# A nanobody at the surface of a DUF2171 domain

The surface this nanobody covers runs from a loop near the target's N terminus, across a short helix and onto neighbouring strands, mixing exposed backbone, nonpolar side chains and charged groups. The target is a DUF2171 domain-containing protein from Planctomycetales, possibly represented here by just one domain.

Target sequence: MSEPATNAHSIQGLVGDEVVIDMGTPFVAIGTLIDVRDDYLVLEAADLHDLRDTATTREKYVLDSHNHGVRPNRRQVWISRDQTVAVSRLADVVRD

Starting nanobody: EVQLVESGGGLVQAGGSLRLSCVASGITIENDKLAWYRQPPGNERDWVATINPGRPFYADSVKGRFTVSRDNAKNTLYLQMNSLEPEDTATYYCWDSDLDIWGQGTLVTVSS

Backbone model:
């Protein structure tokens, strides 16, 4: 018999952290996760970044944000969960 | 030995208030990300509130009614619960996210 331990290891455990949201589009968002809804992830002090608008790569953008912090372009943004590929903590980005 | 111990649960009528405490020992919680979760009877553990060094965060269902805070001198996390509803009936657990440790829980029963 095995049971899930808790929801703390779900996406709700990331509330209060700066997160990277990789989307299935050319967008990537980095900001503070403040709420998790059925259909949306809510970020505060977020940068919603369109990779088509820059010469940088997704990985370089994420690494730069890890190293230098987020420069927000949205006070708050609601990210559709069905457009989300992955959510990770900005602090957990691996360098080298 | 590192330990979190919840207390303050009990039976309360709808509209009432309770304050839960989570006392930490063997660690200092001052700069940790801490949270309250609750497990209603027969259901999974649900997130209630988080506090990091910067500010608190709340689940939509408890906003305006619950307040999370900490007292660093007492190494204690609090949950002030006001305007309680029967749907708030659950075992409440504190969680230290940085250490991934849980308390044993304290039962809150809200009667109509």

Residues are numbered sequentially along each chain, not by an antibody scheme, and all mutations are in the binder. Every structure here is a computed model, and every effect on binding is predicted rather than measured.

## 1. K33F/F57T

Binder Lys33, in CDR1, hydrogen-bonds to the backbone of target Gly13 and Val15 and forms a salt bridge with Asp17. Binder Phe57, in CDR2, rests against target Val15, Gly16, Thr32 and Ile34. The predicted verdict on K33F/F57T is greatly reduced binding relative to the start. No reliable pose emerges. Losing either the charged anchor or the aromatic cover could be responsible.

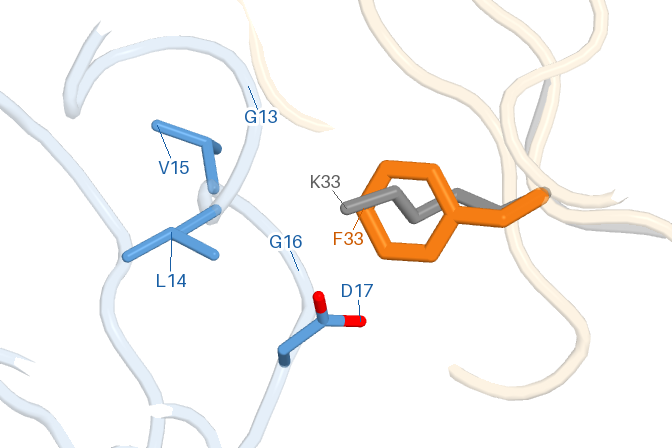
K33F, laid onto the earlier pose beside target Gly13, Val15 and Asp17, with the old side chain gray, the new one orange and target residues blue. The close-ups each come from a single predicted structure, whose polar contacts are dashed; the description keeps to bonds found in a majority of the models.

## 2. K33R/R55L/W95N/D100W

Along with the Lys33 anchor, this trial replaces binder Arg55, paired with target Glu44; binder Trp95, lying on target Ala8 and Gly13; and binder Asp100, hydrogen-bonded to target His9. With K33R/R55L/W95N/D100W in place, predicted binding falls sharply. The binder cannot be placed with confidence, and too many interactions change to blame any single mutation.

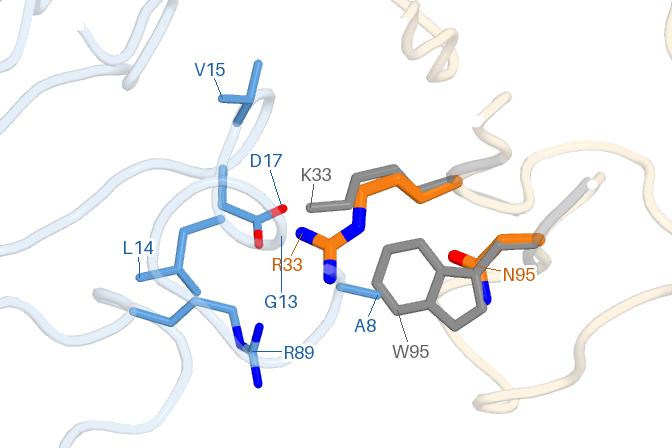
K33R and W95N, laid onto the earlier pose near target Ala8, Gly13, Val15 and Asp17.

## 3. N52T/L99V

Binder Asn52, in CDR2, hydrogen-bonds to the backbone of target Gly16, while Leu99 in CDR3 has no lasting contact. The N52T/L99V variant is predicted to bind more strongly than the start and becomes the running best. Thr52 only grazes Gly16, but framework Asp46 gains a hydrogen bond to target Gln12. The asparagine's bond appears dispensable, and the binder may settle a little differently without it.

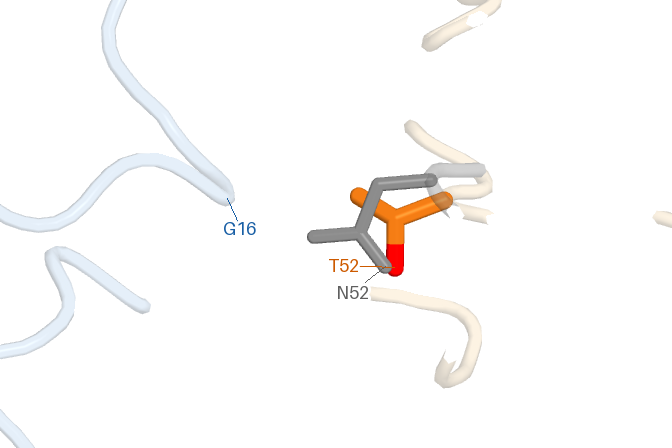
N52T beside target Gly16.

## 4. T52K/P56T

Binder Thr52 just reaches target Gly16, and nearby Pro56 in CDR2 makes no consistent contact. The computed verdict on T52K/P56T is improved binding, and both mutations carry forward. Lys52 lies along Gly16 and hydrogen-bonds to its backbone, while framework Arg45 now meets target Pro4. A long, flexible donor plausibly suits this exposed backbone, though removing the proline may contribute.

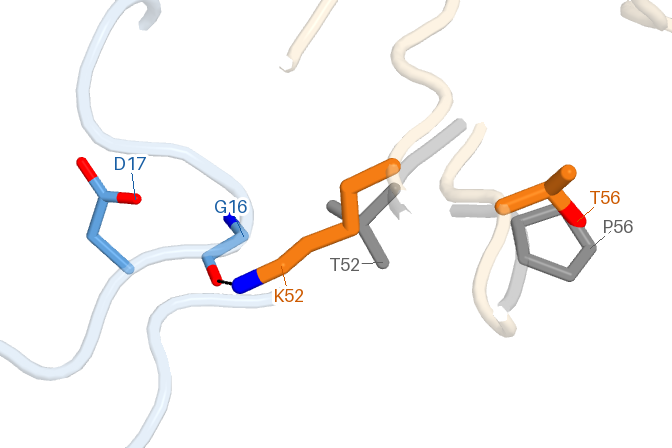
T52K and P56T with target Gly16 and Asp17.

## 5. K52R/Y58F

Binder Lys52 engages target Gly16, and Tyr58 in CDR2 brushes target Asp35. With K52R/Y58F in place, modelled binding falls. Arg52 keeps the Gly16 contacts and adds a salt bridge to target Asp17, while Phe58 has no regular partner. In the framework, Asp46 and Trp47 lose hydrogen bonds to target Gln12, and Asp60 loses its packing against target Arg37. These losses may outweigh the new ion pair.

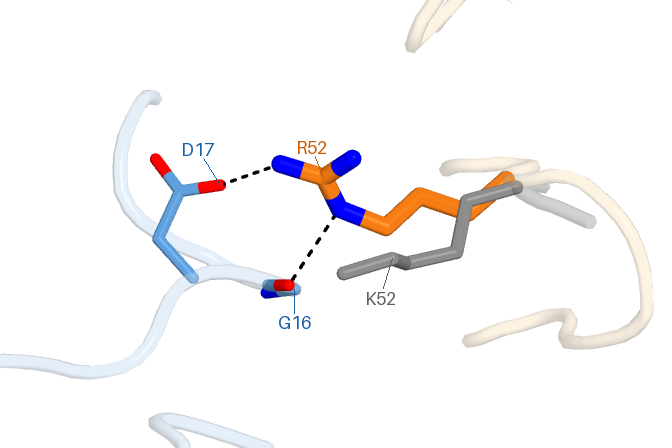
K52R with target Gly16 and Asp17.

## 6. T50I/Y58S

In CDR2, Thr50 and Tyr58 make glancing contact with target Val15 and Asp35, respectively. The T50I/Y58S variant is predicted to be a much weaker binder than the running best. It yields no dependable pose. Such light contacts do not explain so large a loss; either residue may instead support the shape of the binding face.

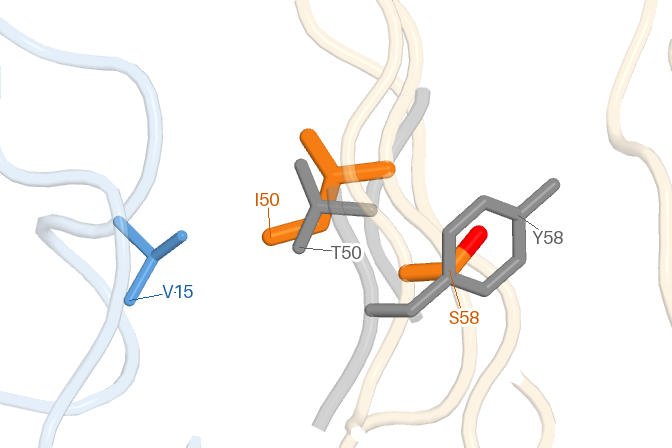
T50I and Y58S with target Val15.

## 7. K33D/F57Y

Binder Lys33 holds the target's backbone and Asp17, while binder Phe57 covers target Val15, Gly16 and Ile34. The predicted verdict on K33D/F57Y is severely reduced binding. The models offer no convincing placement. Aspartate cannot donate lysine's hydrogen bonds and would probably repel Asp17, although the tyrosine may add its own cost.

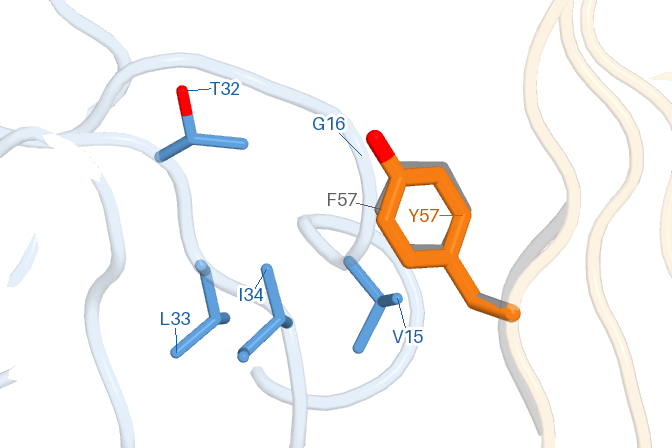
F57Y, laid onto the earlier pose beside target Val15, Gly16, Thr32 and Ile34.

## 8. F57Y/V99I

Binder Phe57, on the target's Val15–Ile34 patch, now changes together with Val99, a CDR3 residue without lasting contacts. With F57Y/V99I in place, predicted binding falls. Tyr57 retains the ring's contacts and also reaches target Thr32, while Ile99 stays uninvolved. Putting a hydroxyl on a largely nonpolar patch may carry a desolvation cost, but an indirect effect of Ile99 is not excluded.

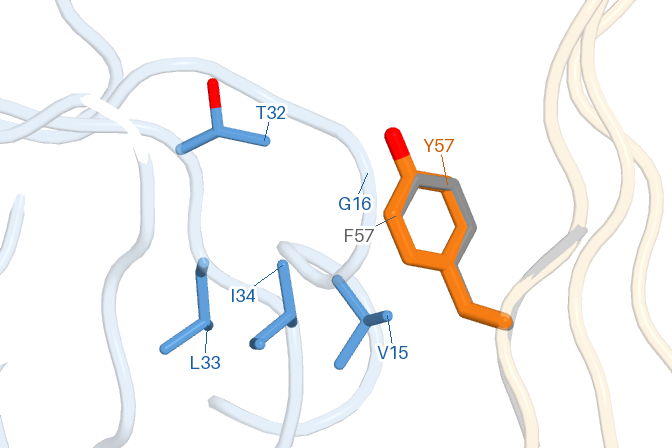
F57Y with target Val15, Gly16, Thr32 and Ile34.

## 9. E30A/P53G/G54S/Y58P

Glu30 in CDR1 and Pro53 and Gly54 in CDR2 have no persistent target partners; binder Tyr58 skims target Asp35. The E30A/P53G/G54S/Y58P variant is predicted to be a stronger binder than the running best, and replaces it. None of the new residues makes sustained contact, yet binder Lys52 gains a salt bridge to target Asp17. Relocating glycine and proline changes backbone preferences and may reshape CDR2 to aim that lysine better.

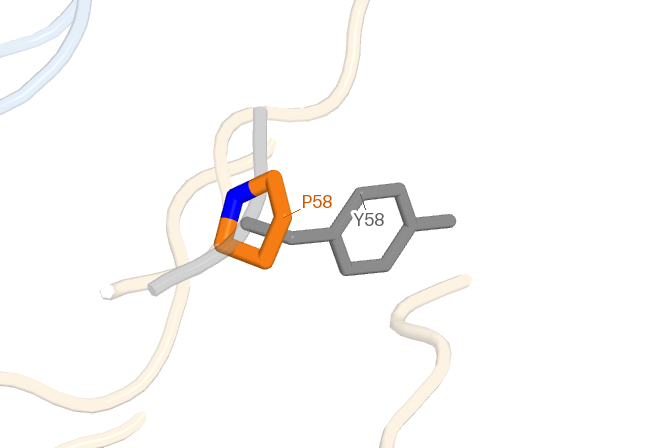
Y58P, with no target residue near enough to be drawn.

## 10. W95H/D100F

In CDR3, Trp95 lies against target Ala8 and Gly13, and Asp100 now only brushes target His9. The modelled verdict on W95H/D100F is greatly reduced binding. Neither replacement keeps a regular contact, and binder Asp46 loses its bond to target Gln12. Small target residues leave room for a broad indole ring, a space that histidine probably cannot fill.

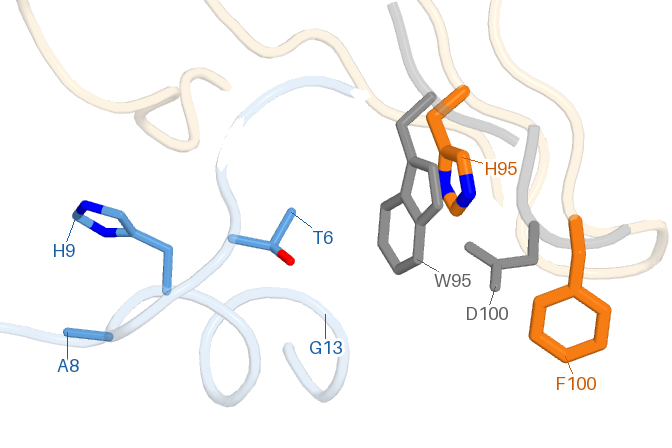
W95H and D100F with target Thr6, Ala8, His9 and Gly13.

## 11. K52R/F57M

Binder Lys52 engages target Gly16 and Asp17, and binder Phe57 sits over target Val15, Gly16 and Ile34. With K52R/F57M in place, computed binding falls. Arg52 preserves the polar interactions but stops packing against Gly16, which binder Lys33 now touches. Met57 reaches the same residues as the ring did. A flexible chain may cover them less effectively, though the two mutations cannot be separated.

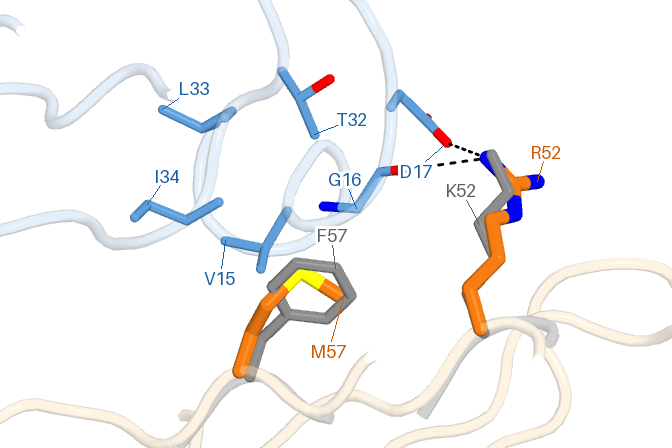
F57M and K52R with target Val15, Gly16, Asp17 and Ile34.

## 12. K52R/S54G/P58Y/V99L

Binder Lys52, partner of target Gly16 and Asp17, changes while binder Ser54, Pro58 and Val99, all without stable contacts, revert to their starting identities. The K52R/S54G/P58Y/V99L variant is expected to bind far more weakly than the running best. Arg52 again keeps its polar bonds without the packing, and Tyr58 grazes target Asp35. Binder Trp47 parts from Asp35 and binder Asp46 loses its bond to target Gln12, suggesting that the framework sits less snugly.

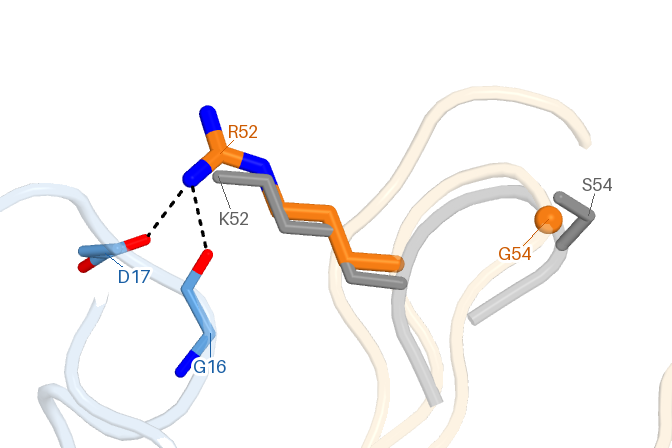
K52R and S54G with target Gly16 and Asp17.

## 13. A30K/K52R/T56P/V99L

Of binder Ala30, Lys52, Thr56 and Val99, only the lysine consistently touches the target, at Gly16 and Asp17. The predicted verdict on A30K/K52R/T56P/V99L is reduced binding. Arg52 holds the hydrogen bond and salt bridge but not the packing, the other replacements find no partners, and binder Asp46 releases target Gln12. Arginine's broad tip may fit less well than lysine's compact one, despite their equal charge.

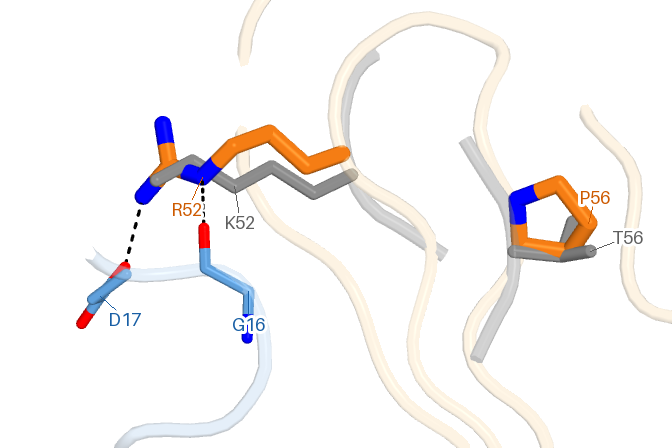
K52R and T56P with target Gly16 and Asp17.

## 14. K33T/F57N

Binder Lys33 ties together target Gly13, Val15 and Asp17, while binder Phe57 covers the adjoining nonpolar patch. With K33T/F57N in place, predicted binding falls steeply. The binder adopts a different pose, with Thr33 against target Val15 and Asn57 scarcely reaching target Gly16 and Thr32. These short, neutral side chains seem unable to hold the original arrangement.

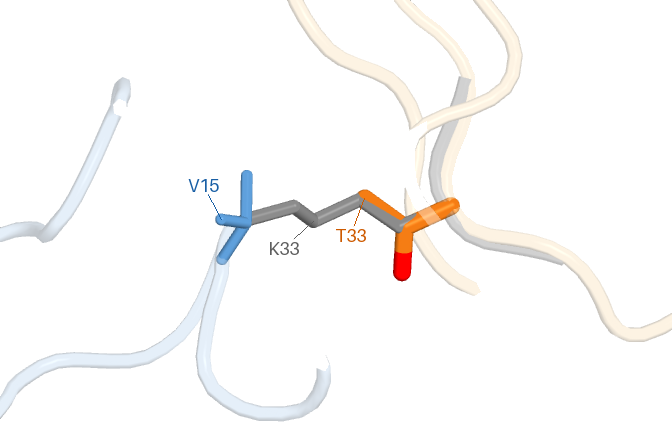
K33T beside target Val15, with the old binder laid onto the new pose.

## 15. K52E/F57W

Binder Lys52 donates a hydrogen bond to target Gly16 and pairs with Asp17; binder Phe57 meets target Val15, Gly16 and Ile34. The K52E/F57W variant is modelled as a much weaker binder than the running best. Trp57 keeps the same neighbours, but Glu52 loses the lysine's interactions and brings negative charge close to Asp17. Binder Asp46 also loses its bond to target Gln12. Repulsion is a likely contributor, with the larger ring's effect unresolved.

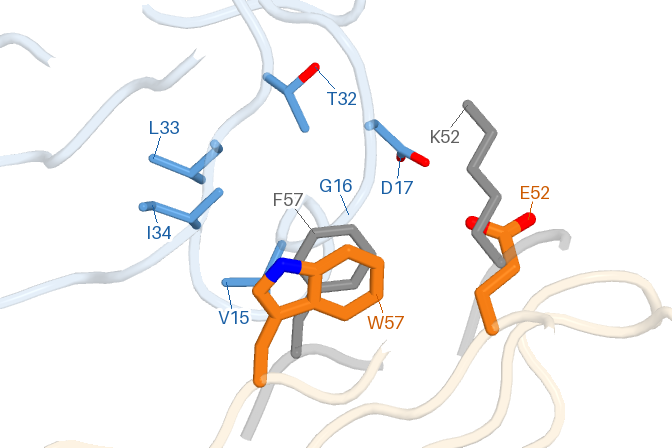
F57W and K52E with target Val15, Gly16, Asp17 and Ile34.

## 16. D32H/F57Y/P58Y/D98N

Binder Phe57 occupies the target's nonpolar patch, whereas Asp32 in CDR1, Pro58 in CDR2 and Asp98 in CDR3 lack regular contacts. The computed verdict on D32H/F57Y/P58Y/D98N is reduced binding. Tyr57 covers the same patch, Tyr58 brushes target Asp35, and His32 and Asn98 remain unengaged. As in trial 12, binder Trp47 and Asp46 lose their interactions with target Asp35 and Gln12, hinting that Pro58 helps seat the framework.

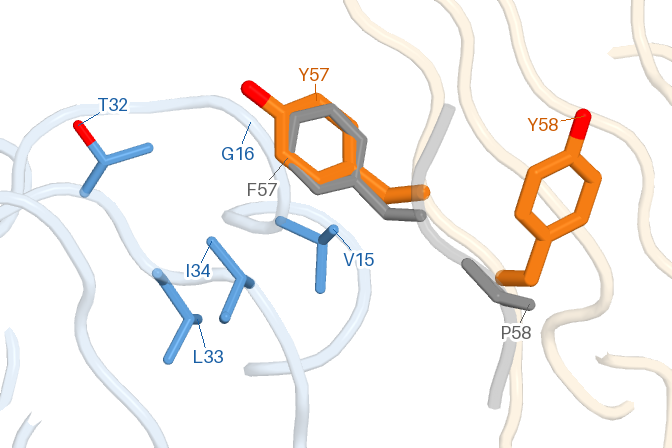
F57Y and P58Y with target Val15, Gly16, Thr32 and Ile34.

## 17. K52R/S54D/P58Y/S97A

Binder Lys52 contacts target Gly16 and Asp17; binder Ser54, Pro58 and Ser97 have no lasting partners. With K52R/S54D/P58Y/S97A in place, modelled binding drops sharply. Arg52, Tyr58 and the framework repeat the pattern of trial 12, while Asp54 and Ala97 make no sustained contact. The shared K52R/P58Y pair is therefore a plausible cause, although neither trial isolates it.

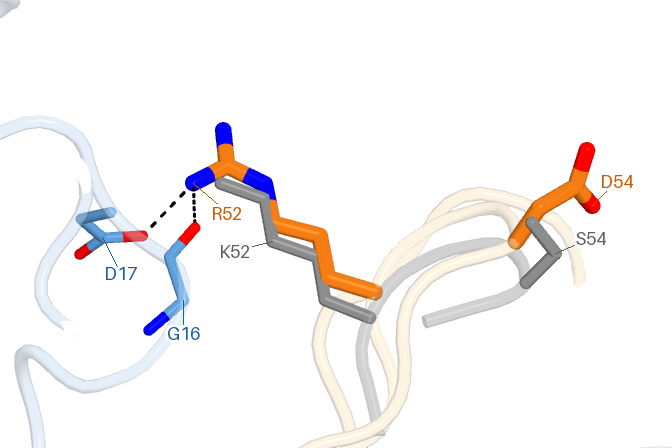
K52R and S54D with target Gly16 and Asp17.

## 18. R55K/D100A

Arg55 in CDR2 forms a salt bridge with target Glu44, and Asp100 in CDR3 lightly touches target His9. The R55K/D100A variant is predicted to be a far weaker binder than the running best. Lys55 keeps the salt bridge, but Ala100 has no regular contact, and binder Asp46, Trp47 and Trp95 lose interactions with target Gln12, Asp35 and Gly13, respectively. Either mutation may disturb the fit well beyond its own position.

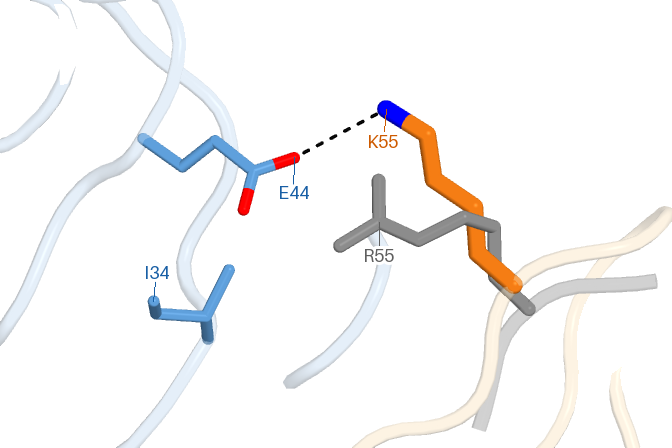
R55K with target Ile34 and Glu44.

## What the target favors

The best design overall comes from trial 9 and carries E30A/N52K/P53G/G54S/P56T/Y58P/L99V relative to the start. It is predicted to bind far better than the starting nanobody, with moderate confidence in the modelled interface.

Final nanobody: EVQLVESGGGLVQAGGSLRLSCVASGITIANDKLAWYRQPPGNERDWVATIKGSRTFPADSVKGRFTVSRDNAKNTLYLQMNSLEPEDTATYYCWDSDVDIWGQGTLVTVSS

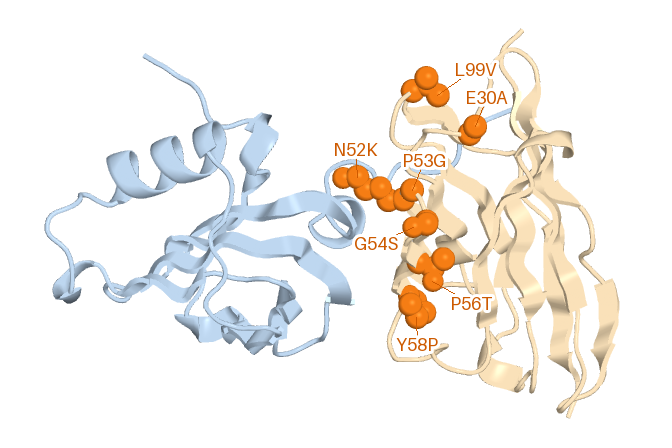
The whole final complex, with the target pale blue, the binder pale orange and side chains that differ from the start as orange spheres.

The predictions favor lysines at binder positions 33 and 52, where they can donate hydrogen bonds to the backbone of target Gly13, Val15 and Gly16 and pair with Asp17. Around them, the preferred design places aromatic side chains: binder Phe57 over target Val15, Gly16 and Ile34, binder Trp95 over target Ala8 and Gly13, and binder Trp47 against target Gln12, Val15 and Asp35. Binder Arg55, Asp60 and Asp46 supply polar partners for target Glu44, Arg37 and Gln12, while framework Tyr37, Arg45 and Trp102 meet the target's N-terminal loop. The remodelled CDR2, including Pro58, seems to help through shape rather than direct contact.

Since all mutations were tried in combination, the cautions are inferences. The predictions disfavor acidic residues at binder positions 33 and 52, and even arginine in place of either lysine. They also count against replacing binder Phe57, shrinking Trp95, or assuming that lightly engaged residues such as Thr50 and Asp100 are free to change. Above all, they favor loop changes that leave the framework seated against the target.